# Designing a minibinder against a BrnT family toxin

The target is a bacterial BrnT family toxin.

Target sequence: MKIIWDESKRQSNIVRHGLDFAQAHMVFAGSTFTFEDTRMDYGEQRFVTIGLLDGVVVIVHTESTDEIRIISMRKATKNEQRLYFKNLYG

Starting binder, the first reference: QQVFDLRDPAGRLIRFFVNVEPRPEGRLVFYVRVIDIETGEELDIIITPSTSNEDIRNLLEFWLEVMANTPPQ

The predicted pose of the binder on its target:
């Protein structure tokens, strides 16, 4: 599995959210929840993954056979963090 | 078929119709129809939880929160 991104989006994400797409591999290596986003016809499958970096983070991405393309990465809200741990441990 | 009514972060009432389908490997798949009661908008989603202590209602609550905070893009 290879993680790719648009470099301009990586730079803007660092400015906007303080999070670097280059660290996304650590999130995907841990405990995650992934929801497919079917709210719109994006022309491709779209996913939202919640996992851990330093705190809980939310990654919007696509997937293909061998690649995950990162679209955005943000910190989870306090309530999202609570729900992440609630669903992780029961 | 189970039915859940939950409020999203904006306070809108969302109705979930949940059907469970067992897979040959012993995992469960949830086929969920999501209806915004006020607007009548519908969405179909599929949730494949792990075999751990996941509660579908808690997972739907999580889905609602995440989607409300993650505009389509």
């Amino acid at each position: 599995m290879k993680i790719i991104w648009d470099e301009s989006k990586r730079q803007s994400n660092i400015v906007r959210h303080g999070l670097d797409f280059a660290q996304a591999h650590m999130v995907f290596a841990g405990s995650t929840f992934t929801f497919e986003d079917t709210r719109m016809d994006y022309g491709e499958q779209r996913f939202v993954t919640i996992g851990l970096l330093d705190g809980v983070v939310v990654i919007v991405h696509t997937e293909s056979t061998d690649e995950i393309r990162i679209i955005s990465m943000r910190k989870a809200t306090k309530n999202e963090q609570r729900l992440y741990f609630k669903n992780l441990y029961g | 078929q189970q039915v859940f009514d939950l409020r999203d972060p904006a306070g809108r009432l969302i109705r979930f119709f949940v059907n469970v389908e067992p897979r040959p490997e012993g995992r469960l798949v949830f086929y969920v129809r999501v209806i915004d009661i006020e607007t009548g908008e519908e969405l179909d989603i599929i949730i494949t939880p792990s075999t751990s202590n996941e509660d579908i209602r808690n997972l739907l609550e999580f889905w609602l929160e995440v989607m409300a905070n993650t505009p389509p893009q």

All structures and outcomes here come from computation, and none is measured experimentally.

## The binder's helix and its surroundings

Q: In what direction, if any, would I45→Q/F62→T move binding to the target?

A: Sharply downward, by prediction. On the binder's helix, F62 nestles among target F33, F35, I50, L83, Y84 and N87. The smaller threonine hydrogen-bonds to target N87 but packs against only F35 and L83, probably underfilling this largely hydrophobic pocket. On the binder's strand, Q45 finds no lasting partner, and either mutation could contribute to the drop.

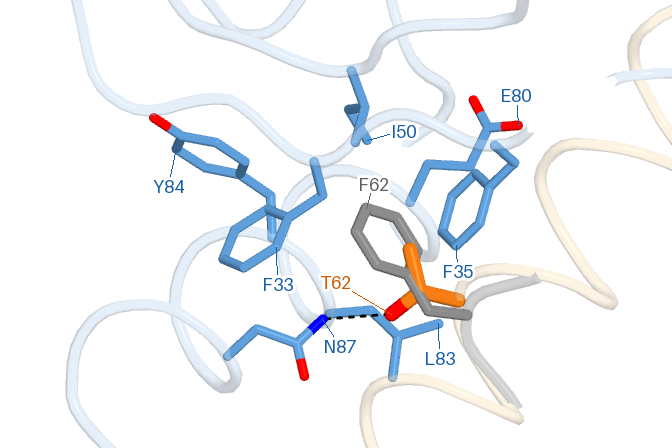
F62→T beside target F33, F35, L83 and N87, with the old side chain gray, the new one orange and target residues blue. These views use one predicted model apiece and draw its polar contacts as dashes; some don't hold up in repeat predictions, and the text doesn't count them.

Q: Would T70→Y strengthen how the binder grips the target?

A: No, it weakens the predicted grip. Just past the helix, binder T70 hydrogen-bonds to target R74. Tyrosine gives up that bond to lie against target V48 and V60, apparently a poor exchange for a compact polar contact.

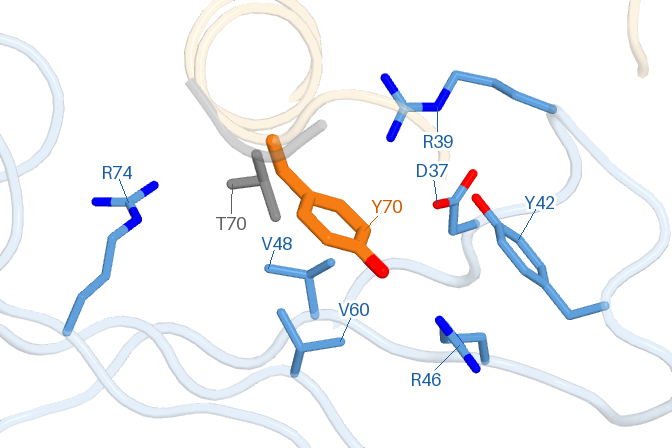
T70→Y with target R39, V48, V60 and R74.

Q: Does the V66→F variant bind the target more tightly than the reference?

A: No, modelled binding is far weaker. The helix residue switches from target I50 and E80 to F35 and V48, while binder L43 and D44 lose their hold on the target's T38–R39 loop. The ring may be too bulky to fit without shifting the binder.

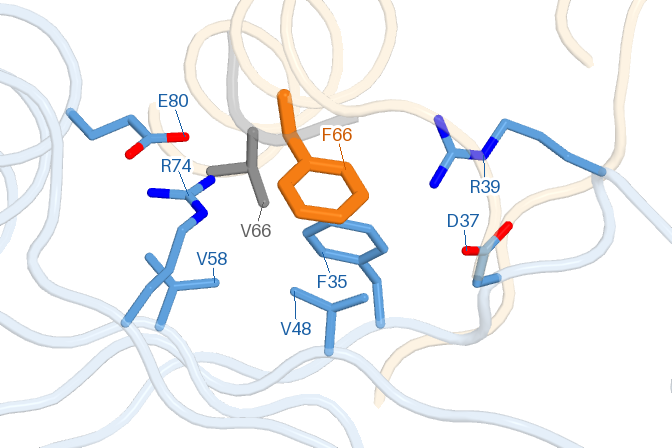
V66→F with target F35, V48 and E80.

Q: What's L43→A/E65→V likely to do to binding?

A: The prediction is that it diminishes it. Binder E65 hydrogen-bonds to target N79 and rests against N79, E80 and L83, whereas valine keeps only L83. On the strand, alanine surrenders most of leucine's contact with target T38 and R39. Either loss could matter.

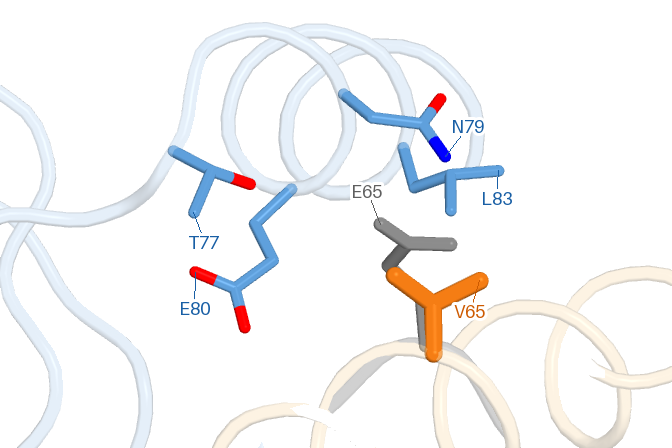
E65→V facing target N79, E80 and L83.

Q: Is the L59→F variant a stronger binder?

A: No, it is predicted to be weaker. This helix residue moves from target F33 to F35, and binder L43 comes away from target T38 and R39. A rigid ring here may disturb how the neighbouring strand sits.

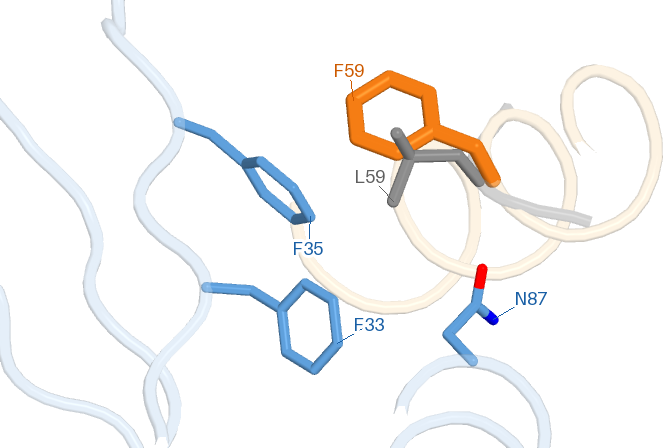
L59→F with target F33, F35 and N87.

Q: In what direction, if any, would F62→L move binding?

A: Upward, by prediction, and this variant becomes the reference. Leucine retains target F33, F35, I50, L83 and N87, so the pocket stays occupied. It may fit more comfortably than the ring, although the contacts alone do not explain the gain.

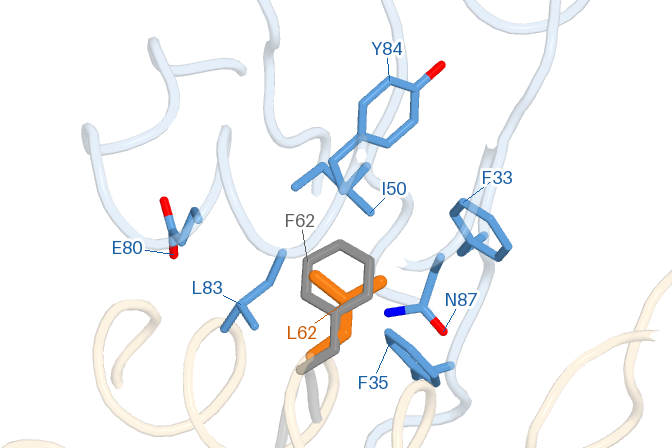
F62→L among target F33, F35, I50, L83 and N87.

Q: Would E65→D strengthen the binder's grip?

A: No, computed binding stays roughly where it is, and E65 is retained. Aspartate preserves the hydrogen bond to target N79 and adds one to the backbone of E80. It also brings its negative charge near that of target E80, which may cancel the benefit.

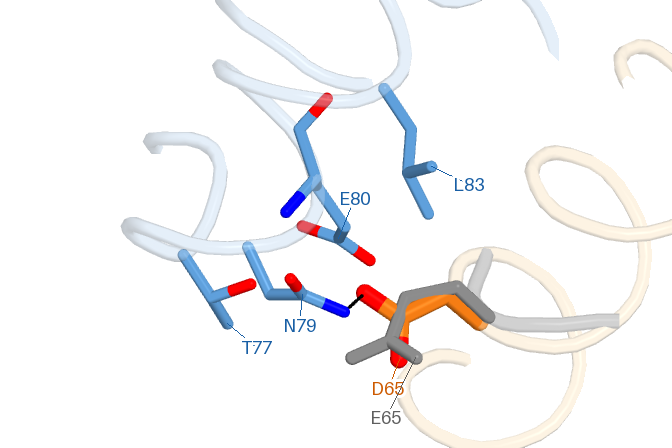
E65→D with target N79, E80 and L83.

Q: Does the L59→N/M67→N variant bind more tightly than the reference?

A: No, predicted binding is weaker. The asparagines add hydrogen bonds to target N87 and R39, but binder position 59 loses target F33, and position 67 loses target D37 and V48. The missing nonpolar contact seems to outweigh these bonds and new backbone pairing along the strand, though this round cannot separate the mutations.

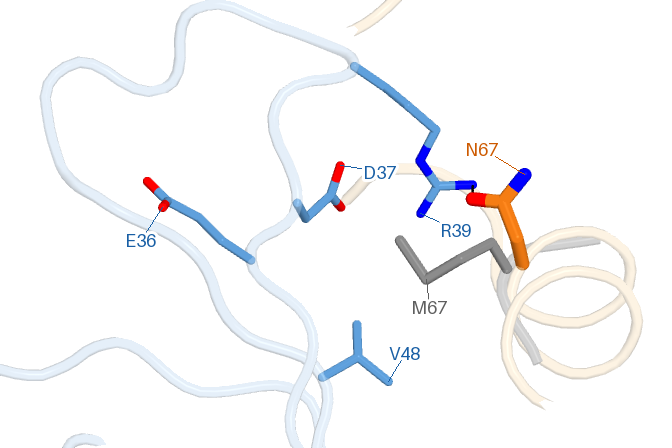
M67→N with target D37, R39 and V48.

Q: What's L59→K likely to do to binding?

A: Likely nothing, according to the prediction, so L59 stays. Lysine lies against target F33 and F35 and keeps the backbone hydrogen bond to N87. Its flexible hydrocarbon stem can plausibly stand in for leucine in a way that a short amide or stiff ring cannot.

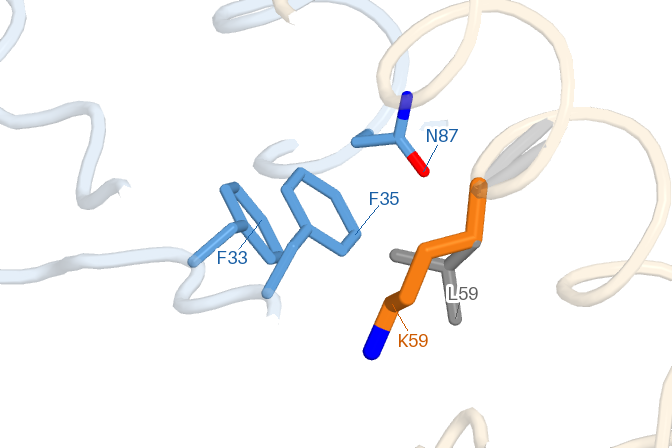
L59→K with target F33, F35 and N87.

Q: Is the M67→K/N69→R variant a stronger binder?

A: No, it is modelled as weaker. Lysine stays by target R39 but lacks methionine's contact with D37 and V48. At the helix end, arginine reaches target T77 but forfeits asparagine's hydrogen bond to E80. Added positive charge near target R39 and R74 may also hurt, but neither mutation is tested alone.

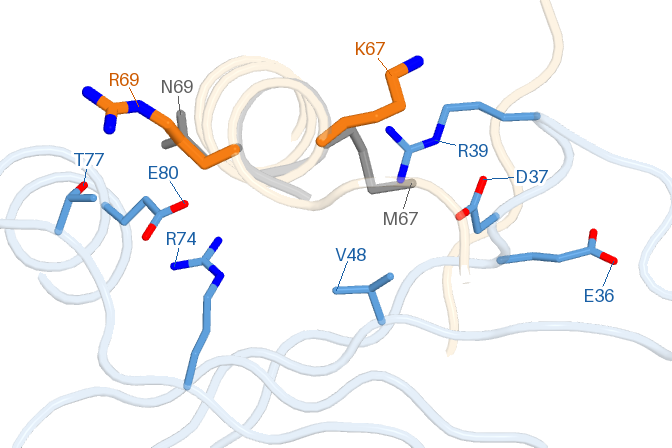
M67→K/N69→R with target R39, V48, T77 and E80.

## The loop between strand and helix

Q: In what direction, if any, would S50→H move binding?

A: In neither direction; predicted binding stays put, as does the reference. Binder S50 has no consistent partner here, while histidine hydrogen-bonds to the backbone of target T32. That bond may do little more than replace one with water.

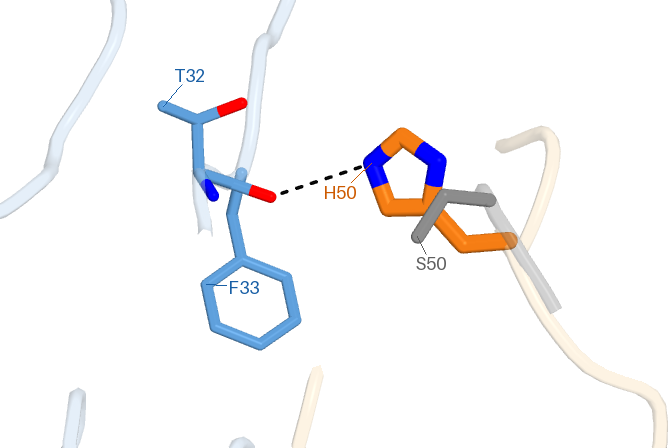
S50→H beside target T32 and F33.

Q: Would E54→V strengthen how the binder grips the target?

A: Yes, it strengthens predicted binding and is carried forward. Binder E54 only grazes target F33, and valine makes no persistent contact. Elsewhere, binder I46 gains backbone pairing and packing with target E36, suggesting that the loop mutation indirectly helps the strand settle.

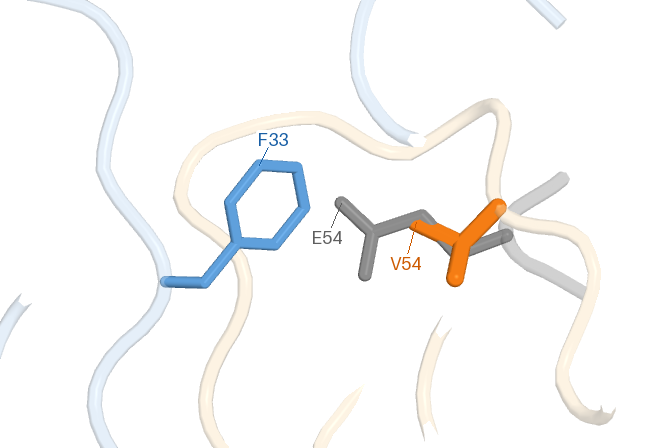
E54→V near target F33.

## The pairing strand and the helix beside it

Q: Does the I47→Y variant bind more tightly than the reference?

A: No, computed binding is weaker. Both side chains touch target F35, but with tyrosine, neighbouring binder I46 loses its backbone bonds to target E36. The larger ring may pry the strands apart.

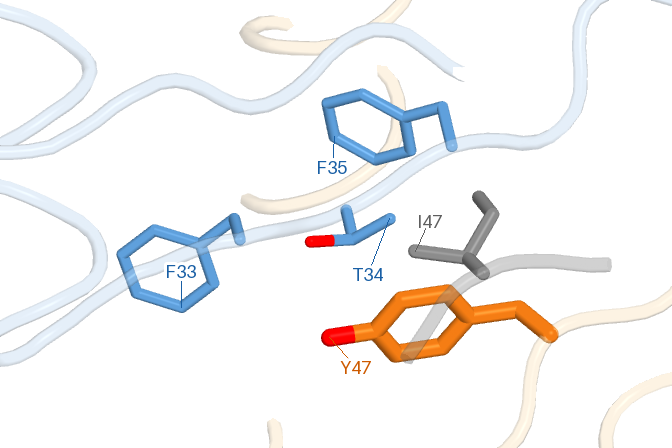
I47→Y with target F33, T34 and F35.

Q: What's I46→R/L62→F likely to do to binding?

A: Little change is predicted, and the reference stands. Arginine maintains the bonds to target E36, as suits a contact made through the backbone, and phenylalanine touches the same pocket residues as leucine. Since F62→L helps in an earlier round, arginine may offset its reversal, or the preference may depend on the surrounding sequence.

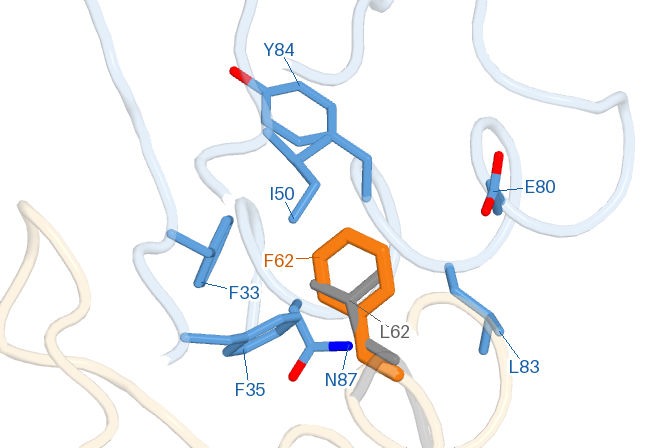
L62→F among target F33, F35, I50, L83 and Y84.

Q: Is the T48→K/W63→Y variant a stronger binder?

A: Yes, it is predicted to be stronger and becomes the reference. Lysine keeps threonine's backbone pairing with target T34, leans against that residue and forms a salt bridge with target E63. On the helix, binder Y63 touches target F35 as tryptophan does. The new charge pair is a plausible cause, but the gain belongs to the two mutations together.

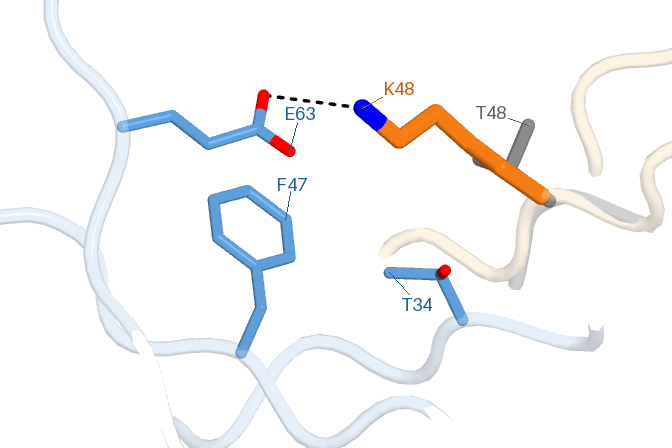
T48→K with target T34, F47 and E63.

Q: In what direction, if any, would V66→K move binding?

A: Downward, by prediction. Valine touches target F35 and E80, whereas lysine extends among F35, V48, I50 and V58, and binder L62 loses target Y84 and N87. Placing a charge in this hydrophobic patch is probably costly, and the result again suggests limited room.

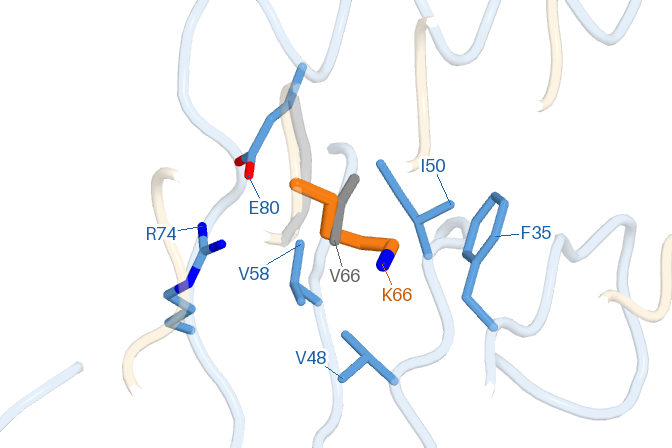
V66→K among target F35, V48, I50 and V58.

Q: Would K48→Y strengthen the binder's grip?

A: No, it greatly weakens the modelled grip. Tyrosine meets target F35, abandoning both the backbone pairing with T34 and the salt bridge with E63. Binder L43 and I45 also lose target R39 and T38, respectively, which suggests that the strand shifts as a whole.

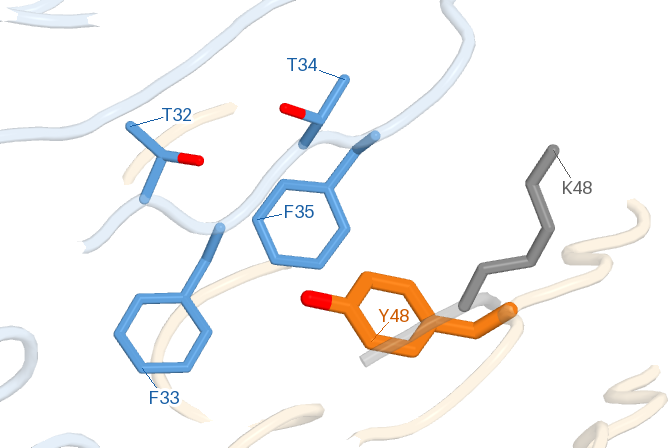
K48→Y with target T32, F33, T34 and F35, with the old binder overlaid on the new pose.

## The whole interface

The best design carries T48→K/E54→V/F62→L/W63→Y. It is predicted to bind far better than the start, with a confidently modelled interface.

Final binder: QQVFDLRDPAGRLIRFFVNVEPRPEGRLVFYVRVIDIETGEELDIIIKPSTSNVDIRNLLELYLEVMANTPPQ

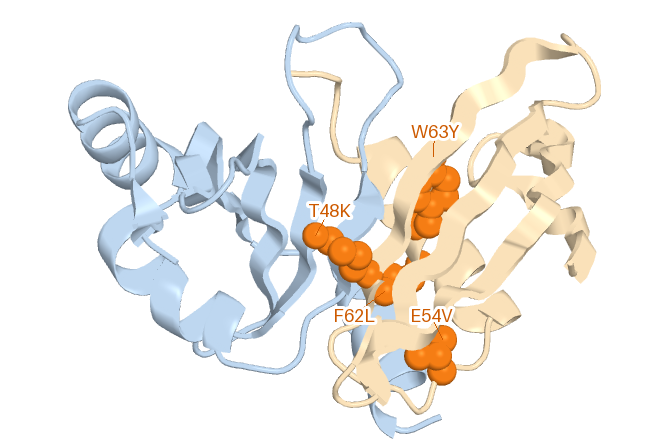
The final complex, with the target pale blue, the binder pale orange and side chains that differ from the start as orange spheres.

The predictions favor a binder that pairs a strand with the target's T32–E36 stretch and lays a helix over the hydrophobic surface around F33, F35 and I50. Binder positions 46, 48 and 50 supply the backbone pairing, supported by isoleucine at 47 and a lysine at 48 that reaches target E63. Valine is preferred to glutamate at loop position 54, apparently for indirect reasons.

On the binder's helix, they favor leucine at 62, a small nonpolar residue at 66, a flexible hydrocarbon chain at 59 and methionine at 67, with an aromatic ring at 63 against target F35. Polar partners complete the interface: either acidic residue at 65 for target N79, asparagine at 69 for target E80 and threonine at 70 for target R74.

They disfavor aromatic replacements at binder positions 47, 48, 59, 66 and 70, as well as lysine at 66. Polar replacements at 62 and 67 also look unfavorable, though that evidence comes only from paired mutations.